Engineer: A phenylalanine on a helix, flanked by methionine and isoleucine side chains, marks the site on our target, an SCP2 domain-containing protein from Deferribacterales. The binder is a nanobody, numbered sequentially rather than by an antibody scheme.

Target: MENILNEAIQNYKGMSEKTTIYFIVDESIKKTVVADLDKLEVHDGKTVDNADCVCKISSNLFKKIWYENYKPGMKEIFSGELKTNNPEILQNFLKACGK

Starting nanobody: ELQLVESGGGLVQAGGSLTVSCAASGSPLSDYQVGWSRQAPGKERELVAEILLFGGTKYADTVKGRFTISRDNAKNTLYLQMNSLKPEDTAMYYCAAVRPHNITEPPKGYWGQGTQVTVSG

The predicted pose of the binder on its target:
């Protein structure tokens, strides 16, 4: 996870508006991402009350998306390996990081 | 509430083609990740094609190159074009939809009653 988030900070190209994403990885690793217009900040734990997007994901699936250009489908949604309240924000964030 | 009704199944000879349709009502299909699954007698249900919510398609290896999924948002209808049909494609075909909503609740899936496709050799 730390490698992915460090790469995100380095590769981030920006988003059209300041966006907060709360990641919960493997039910245990919690990170708050603040995606500003031209920079990305990553904070440990939950640092905002109402993130624009909450994403629960397994570390294995996150690595497949990040390193293998894997596109999750209905199988991952039904199994609960990917849960998010805003898949559009998640997709836009990944695109902003080159993924 | 989203409702799905399949149609277009039937008997077709091996090597032939068939299109099945899934008419949706109650909600726009464009809000859902949608797909087609199938179940042959004595087999587990298999997801054969899907349209990803963010765009793009995925196919099972068993149908890749032969089946094409498409959606007409104006008609709120999902299609599966099946070409070069084989006897092993014989199955009940089900339209499916899911939205990856709500972090605290299980995702809700929607299915139709199915349409039978029978491929004779």
């Amino acid at each position: 996870m730390e490698n992915i988030l460090n790469e995100a900070i380095q590769n981030y190209k920006g988003m059209s508006e300041k966006t907060t994403i709360y990641f919960i990885v493997d039910e245990s690793i919690k990170k708050t991402v603040v995606a500003d217009l031209d920079k990305l900040e990553v904070h440990d734990g939950k640092t905002v009350d109402n993130a624009d997007c909450v994403c629960k994901i397994s570390s294995n699936l996150f690595k497949k998306i990040w390193y293998e250009n894997y596109k999750p489908g209905m199988k991952e949604i039904f199994s609960g390996e990917l849960k998010t309240n805003n898949p559009e924000i998640l997709q836009n964030f990944l695109k902003a990081c080159g993924k | 509430e989203l409702q799905l009704v399949e149609s277009g199944g039937g008997l077709v000879q091996a090597g032939g083609s068939l299109t099945v349709s899934c008419a949706a009502s109650g909600s726009p299909l464009s809000d859902y990740q949608v797909g087609w699954s199938r179940q042959a007698p004595g087999k587990e249900r298999e997801l054969v094609a899907e349209i990803l919510l963010f765009g793009g398609t995925k196919y099972a290896d068993t149908v890749k190159g032969r089946f094409t999924i498409s959606r007409d948002n104006a008609k709120n209808t999902l299609y599966l074009q099946m070409n070069s049909l084989k006897p092993e494609d014989t199955a009940m075909y089900y339209c499916a939809a899911v939205r990856p909503h709500n972090i605290t609740e299980p995702p809700k899936g929607y299915w139709g009653q199915g349409t039978q496709v029978t491929v004779s050799g």

Analyst: Every structure and outcome here comes from computation, with no measured affinity behind it.

Engineer: The first candidate changes Ile103 to Val in CDR3, where isoleucine rests on the target's Val54, Lys56, Lys83 and Thr84. Would it bind less well than the start, our baseline?

Analyst: No, it is predicted to bind about as well, so the baseline stays. Valine keeps all those contacts but Thr84, suggesting that the extra carbon matters little.

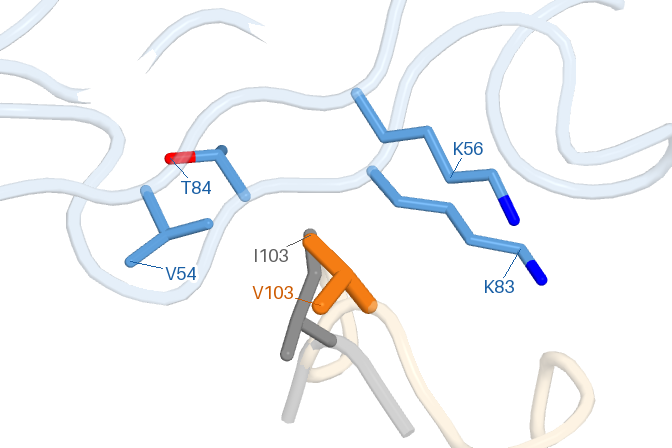
Ile103 to Val, with the old side chain gray, the new one orange, and target Val54, Lys56, Lys83 and Thr84 blue. Each close-up shows one of several predicted models, with close polar atoms joined by dashes; the discussion ignores those that don't recur across predictions.

Engineer: Now Ile103 to Val comes with Phe54 to Trp in CDR2 and Gly109 to Ile in CDR3. Phe54 touches target Pro87 and Gln91, while Gly109 grazes target Phe78. What should this do to binding?

Analyst: Probably strengthen it greatly, and all three enter the baseline. Trp54 meets target Pro72, Leu82 and Gln91, Ile109 lies against target Phe78, and Val103 keeps isoleucine's partners. Binder Arg99 also gains a salt bridge to target Glu88. Burying more nonpolar surface may explain the gain, but no single substitution can take the credit.

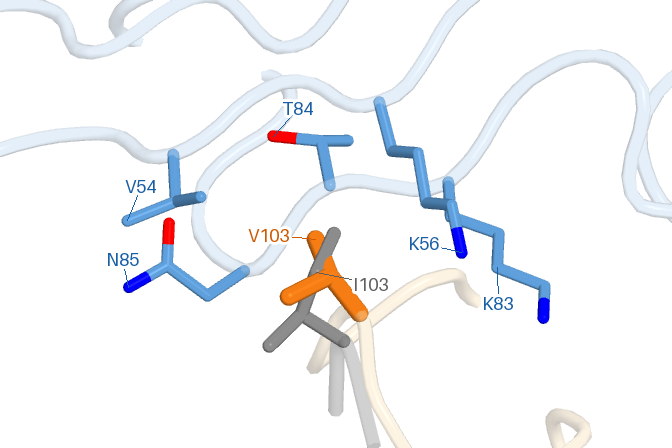
Ile103 to Val beside target Val54, Lys56, Lys83, Thr84 and Asn85.

Engineer: CDR2's Lys58 leans on target Tyr70 and hydrogen-bonds to it and to the target's Lys71 backbone. Give the expected outcome of Lys58 to Arg.

Analyst: Likely impaired relative to the baseline. Arginine forms a salt bridge with target Glu76 but gives up the Tyr70 packing and the Lys71 bond. The new charge pair apparently cannot repay the losses here and elsewhere.

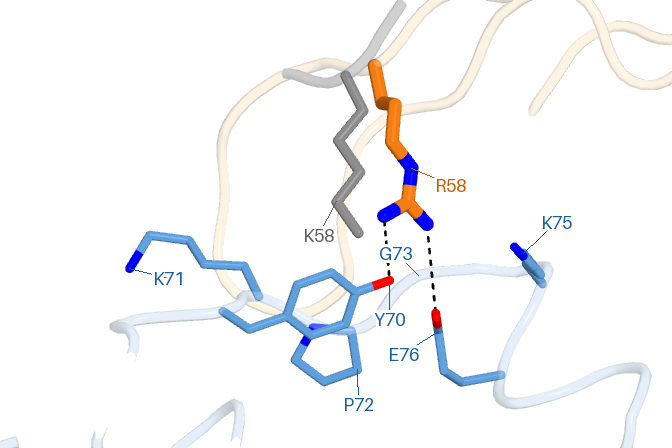
Lys58 to Arg near target Tyr70, Lys71 and Glu76.

Engineer: CDR1's Gln33 contacts target Gly73, Met74 and Ile77. Where does Gln33 to Val land?

Analyst: Above the baseline in the predictions, and it is carried forward. Valine touches Gly73 and Met74, while binder Leu53 and Trp54 gain hydrogen bonds to the target backbone at Pro72 and Pro87. A compact nonpolar residue may suit this greasy patch and let CDR2 settle.

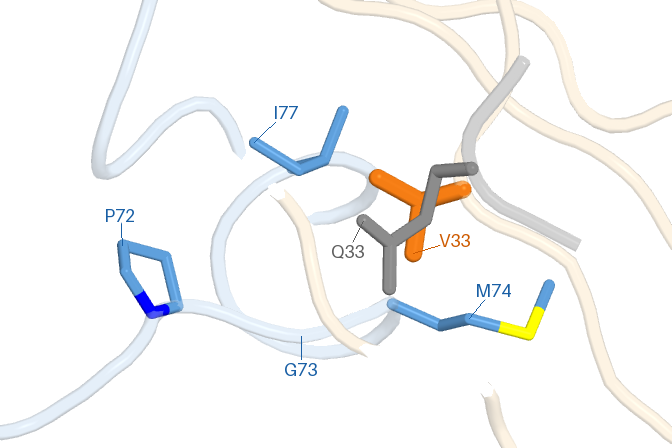
Gln33 to Val beside target Gly73, Met74 and Ile77.

Engineer: Take Gly35 to Leu in CDR1, Gly55 to His in CDR2, and Ile109 to Glu. The glycines only brush target Met74 and Lys71, respectively, and Ile109 rests on target Phe78. Would this bind less well?

Analyst: Yes, far less well, by prediction. Leu35 reaches Met74, His55 skims target Gln91, and Glu109 stays on Phe78. A charge against that ring could be costly, as could crowding where the glycines were, but the effects cannot be separated.

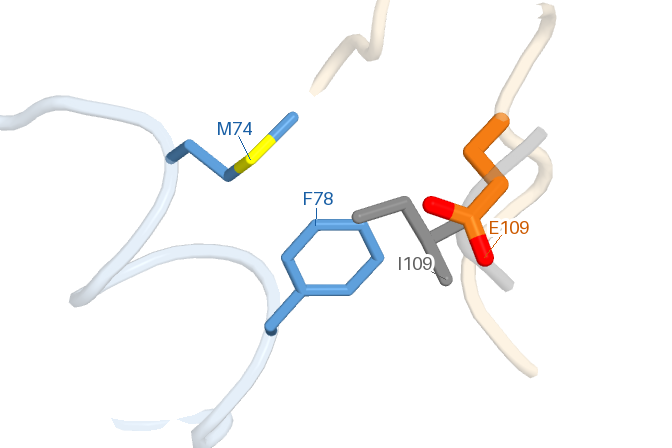
Ile109 to Glu with target Met74 and Phe78.

Engineer: CDR3's Lys108 has no lasting target contact. What would you expect from Lys108 to Arg?

Analyst: Probably no change in binding. Arginine keeps the charge and finds no steady partner either, so the baseline stands.

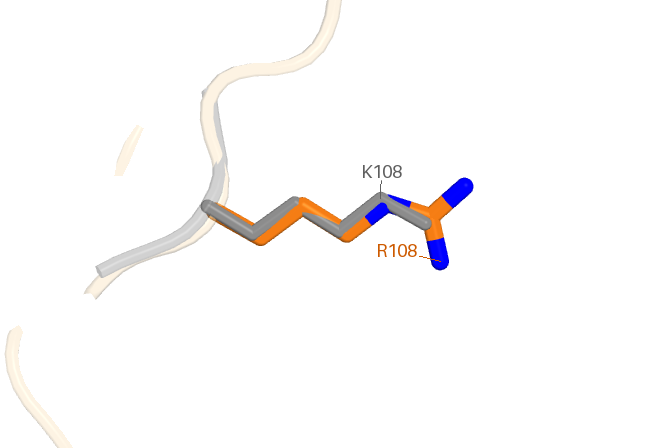
Lys108 to Arg, with no target residue close enough to draw.

Engineer: CDR3's Pro107 sits against target Phe78 and Lys83. Give the forecast for Pro107 to Phe.

Analyst: Likely much impaired. The ring adds target Ile77, but binder Glu105 loses its backbone hydrogen bond to Lys83, and binder Glu50 its packing against target Met74. The bulk may displace the loop.

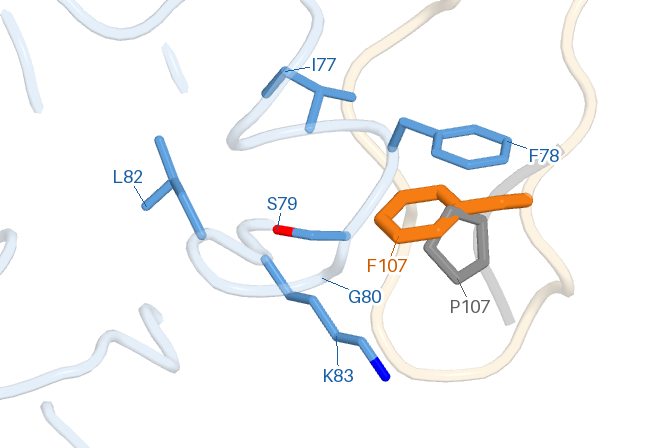
Pro107 to Phe among target Ile77, Phe78 and Lys83.

Engineer: Next, Gly55 to Leu joins Val98 to Ile and Glu105 to Trp in CDR3. Gly55 grazes target Lys71, Val98 touches target Met74 and Ile77, and Glu105 has that bond to Lys83. Where does this candidate land?

Analyst: Far below the baseline, as modelled. Leu55 still only grazes Lys71, Ile98 adds target Phe78, and Trp105 trades the bond for contact with target Ser79, Gly80 and Lys83. Binder Val103 loses some packing, so the larger residues may together unseat CDR3.

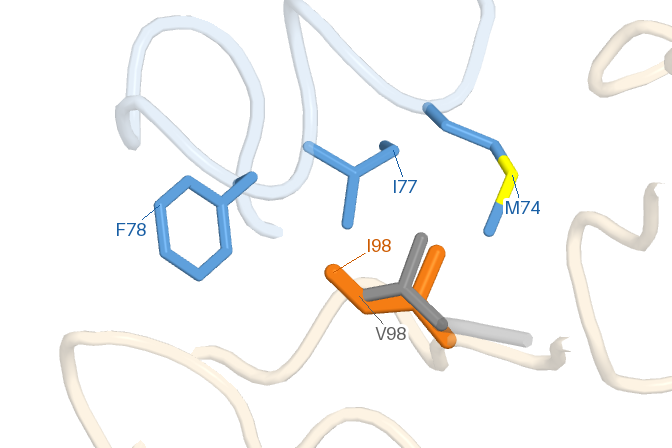
Val98 to Ile beside target Met74, Ile77 and Phe78.

Engineer: CDR3's Pro100 contacts target Ile77, Thr84 and Pro87. Would Pro100 to Val bind less well?

Analyst: No, it is predicted to bind better, and becomes the baseline. Valine keeps only Pro87, but binder Val33, Val98 and His101 pick up target Ile77, Phe78 and Pro87, respectively. Removing proline's constraint may let the neighbours fit better, though some other contacts go.

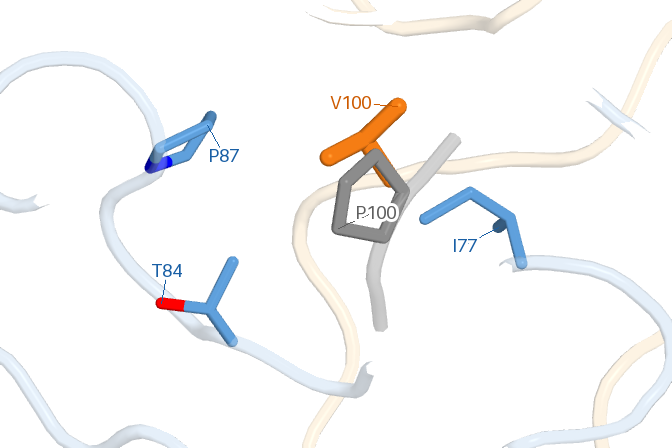
Pro100 to Val with target Ile77, Thr84 and Pro87.

Engineer: Pro107 now rests on target Phe78 alone. What should Pro107 to Ser do to binding?

Analyst: Probably nothing, so proline stays. Serine keeps Phe78 and hydrogen-bonds to the target's Ile77 backbone, while binder Val103 loses its backbone bond to target Lys83. It looks like an even trade.

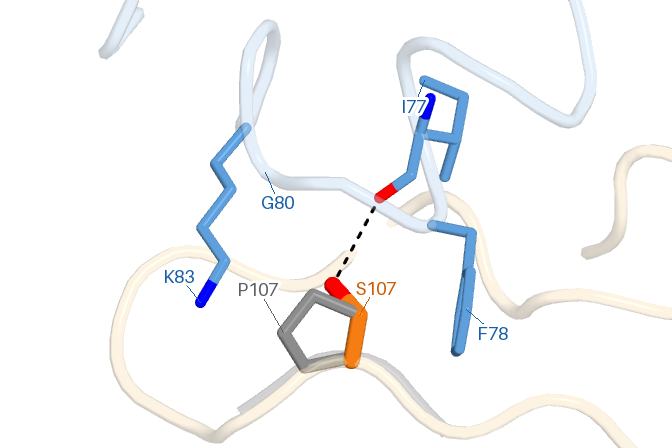
Pro107 to Ser near target Ile77, Phe78 and Lys83.

Engineer: CDR3's Thr104 hardly reaches target Lys83. State the expected result of Thr104 to Tyr.

Analyst: Likely comparable to the baseline, and it is not kept. Tyrosine merely skims target Val54 and Lys83, presumably burying little of its ring.

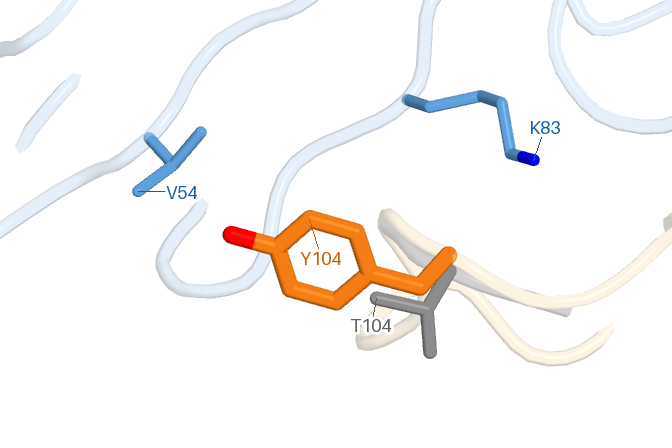
Thr104 to Tyr near target Val54 and Lys83.

Engineer: Lys108 now brushes target Phe78. Where does Lys108 to Val land?

Analyst: On par in the predictions, leaving the baseline unchanged. Valine's contact is just as faint, which fits a position peripheral to the interface.

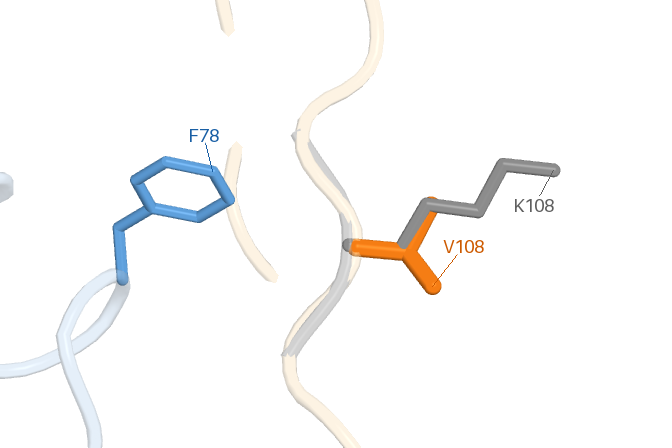
Lys108 to Val near target Phe78.

Engineer: Consider Glu50 to Trp and Leu52 to Thr in CDR2, plus Lys108 to Tyr. Glu50 touches target Met74 and hydrogen-bonds to its backbone, Leu52 lies on target Lys71, and Lys108 has that faint contact. Would binding be weaker?

Analyst: Yes, it is expected to be far weaker. Trp50 covers target Gly73, Met74 and Lys75 without the hydrogen bond, Thr52 keeps Lys71, and Tyr108 has no steady partner. Losing the bond is a plausible cause, though it is not isolated.

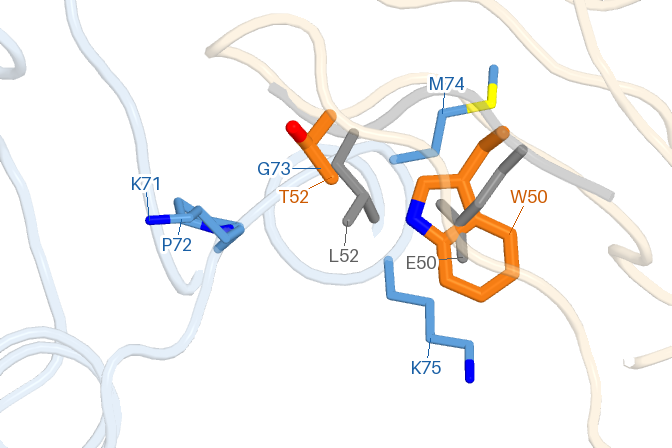
Glu50 to Trp and Leu52 to Thr along target Lys71 through Lys75.

Engineer: CDR3's Ala96 scarcely meets target Met74. What would Ala96 to Val do?

Analyst: Probably nothing to binding, and alanine stays. Binder Val96 and Val98 both gain packing against Met74 as binder Glu50 loses it, so the changes may cancel.

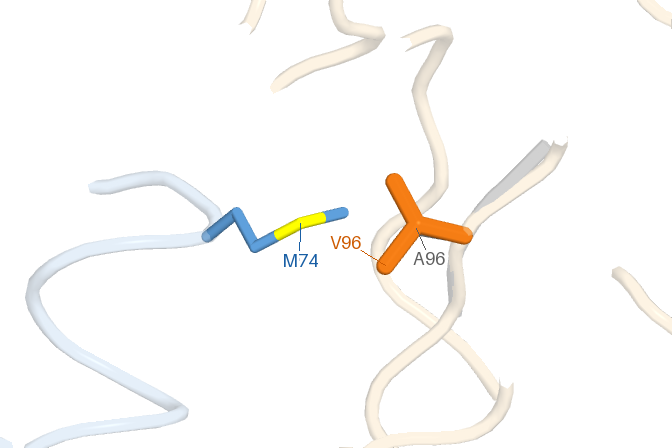
Ala96 to Val beside target Met74.

Engineer: Back at the proline on target Phe78, give the expected outcome of Pro107 to Met.

Analyst: Likely impaired. Methionine adds target Ile77 and Lys83, so the contacts alone don't explain the decline. Its length may be awkward in this space.

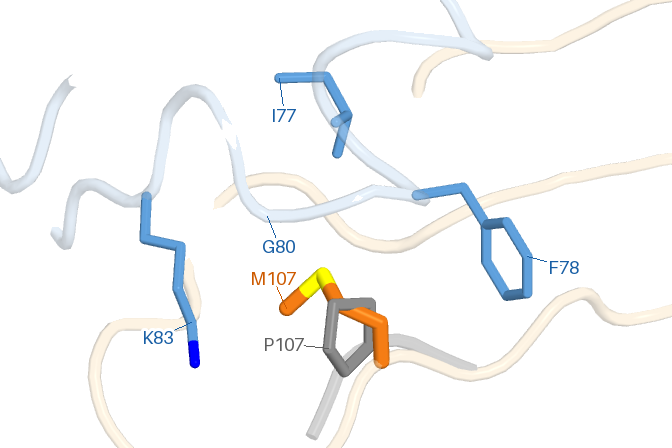
Pro107 to Met among target Ile77, Phe78 and Lys83.

Engineer: Trp54 now nestles among target Pro72, Leu90, Gln91 and Leu94, and hydrogen-bonds to the target's Pro87 backbone. Where does Trp54 to Met land?

Analyst: Far below the baseline, as computed. Methionine touches only target Glu88 and Gln91, and binder Leu53 loses its hold on Pro72. The broad indole and its hydrogen-bond donor seem to anchor CDR2 in a way a flexible chain cannot.

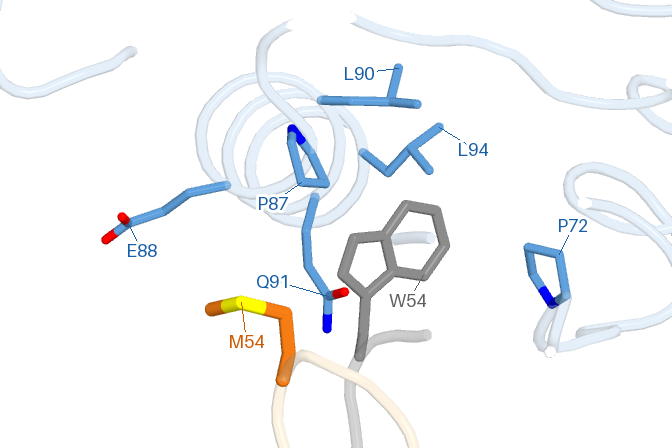
Trp54 to Met with target Pro72, Pro87, Glu88, Leu90, Gln91 and Leu94.

Engineer: Leu52 lies along target Lys71. Would Leu52 to Phe bind less well?

Analyst: Yes, according to the prediction. The ring adds target Pro72, but binder Glu50 stops packing against target Met74, perhaps because the larger residue nudges CDR2.

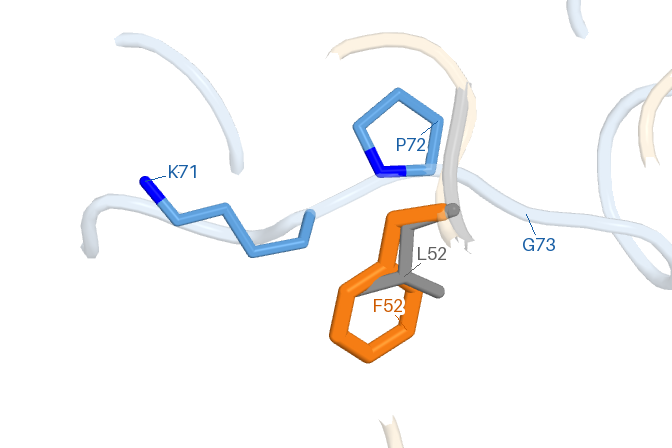
Leu52 to Phe beside target Lys71, Pro72 and Gly73.

Engineer: What would you expect from Pro107 to Trp, again replacing the proline on target Phe78?

Analyst: Probably much weaker binding. Tryptophan adds target Lys83, and binder Val103's backbone bond shifts from there to target Lys56. With serine tolerated, methionine worse and both aromatics far worse, size is the likely problem.

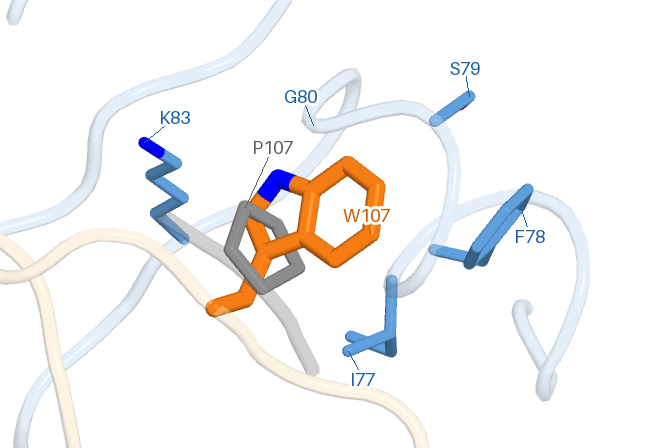
Pro107 to Trp among target Ile77, Phe78 and Lys83.

Engineer: CDR3's Arg99 now just grazes target Ile77. Give the forecast for Arg99 to Tyr.

Analyst: Likely comparable, so arginine stays. Tyrosine also just grazes Ile77, suggesting that neither side chain contributes much in this baseline.

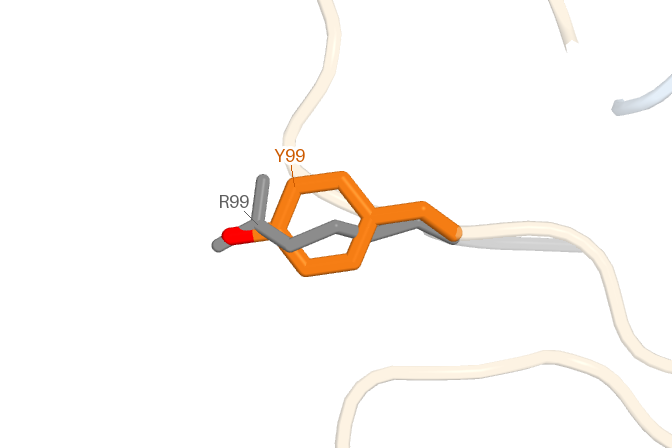
Arg99 to Tyr, with no target residue close enough to draw.

Engineer: Which design is best overall?

Analyst: The one carrying Gln33 to Val, Phe54 to Trp, Pro100 to Val, Ile103 to Val and Gly109 to Ile. It is predicted to bind far better than the start, with a confidently modelled interface.

Its sequence: ELQLVESGGGLVQAGGSLTVSCAASGSPLSDYVVGWSRQAPGKERELVAEILLWGGTKYADTVKGRFTISRDNAKNTLYLQMNSLKPEDTAMYYCAAVRVHNVTEPPKIYWGQGTQVTVSG

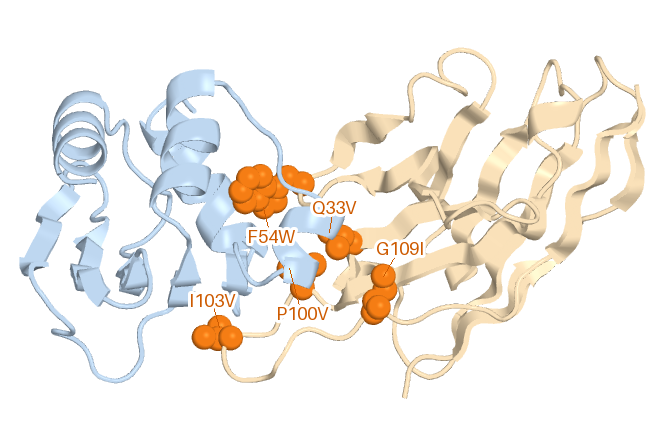
The final complex, with the target pale blue, the binder pale orange, and side chains that differ from the start as orange spheres.

Engineer: What does this target want from a binder?

Analyst: The predictions favor tryptophan at binder position 54, set between target Pro72 and the helix bearing Leu90, Gln91 and Leu94. They favor modest aliphatic residues elsewhere: binder Val33, Val98 and Ile109 around target Met74, Ile77 and Phe78, Val100 on target Pro87, and valine or isoleucine at 103 against the target's strands. Hydrogen bonds to the target backbone complete the fit, from binder Glu50 and Leu53 to Met74 and Pro72, and from CDR3 to Lys83 and Thr84.

They disfavor bulk at binder position 107, methionine at 54, phenylalanine at 52 and arginine at 58. Replacing Glu50 or putting a charge at 109 is suspect, though only from combined substitutions, while positions 96, 99, 104 and 108 tolerate the changes tried. A larger side chain that gains contacts while its neighbours lose their backbone bonds is generally a poor trade in these models.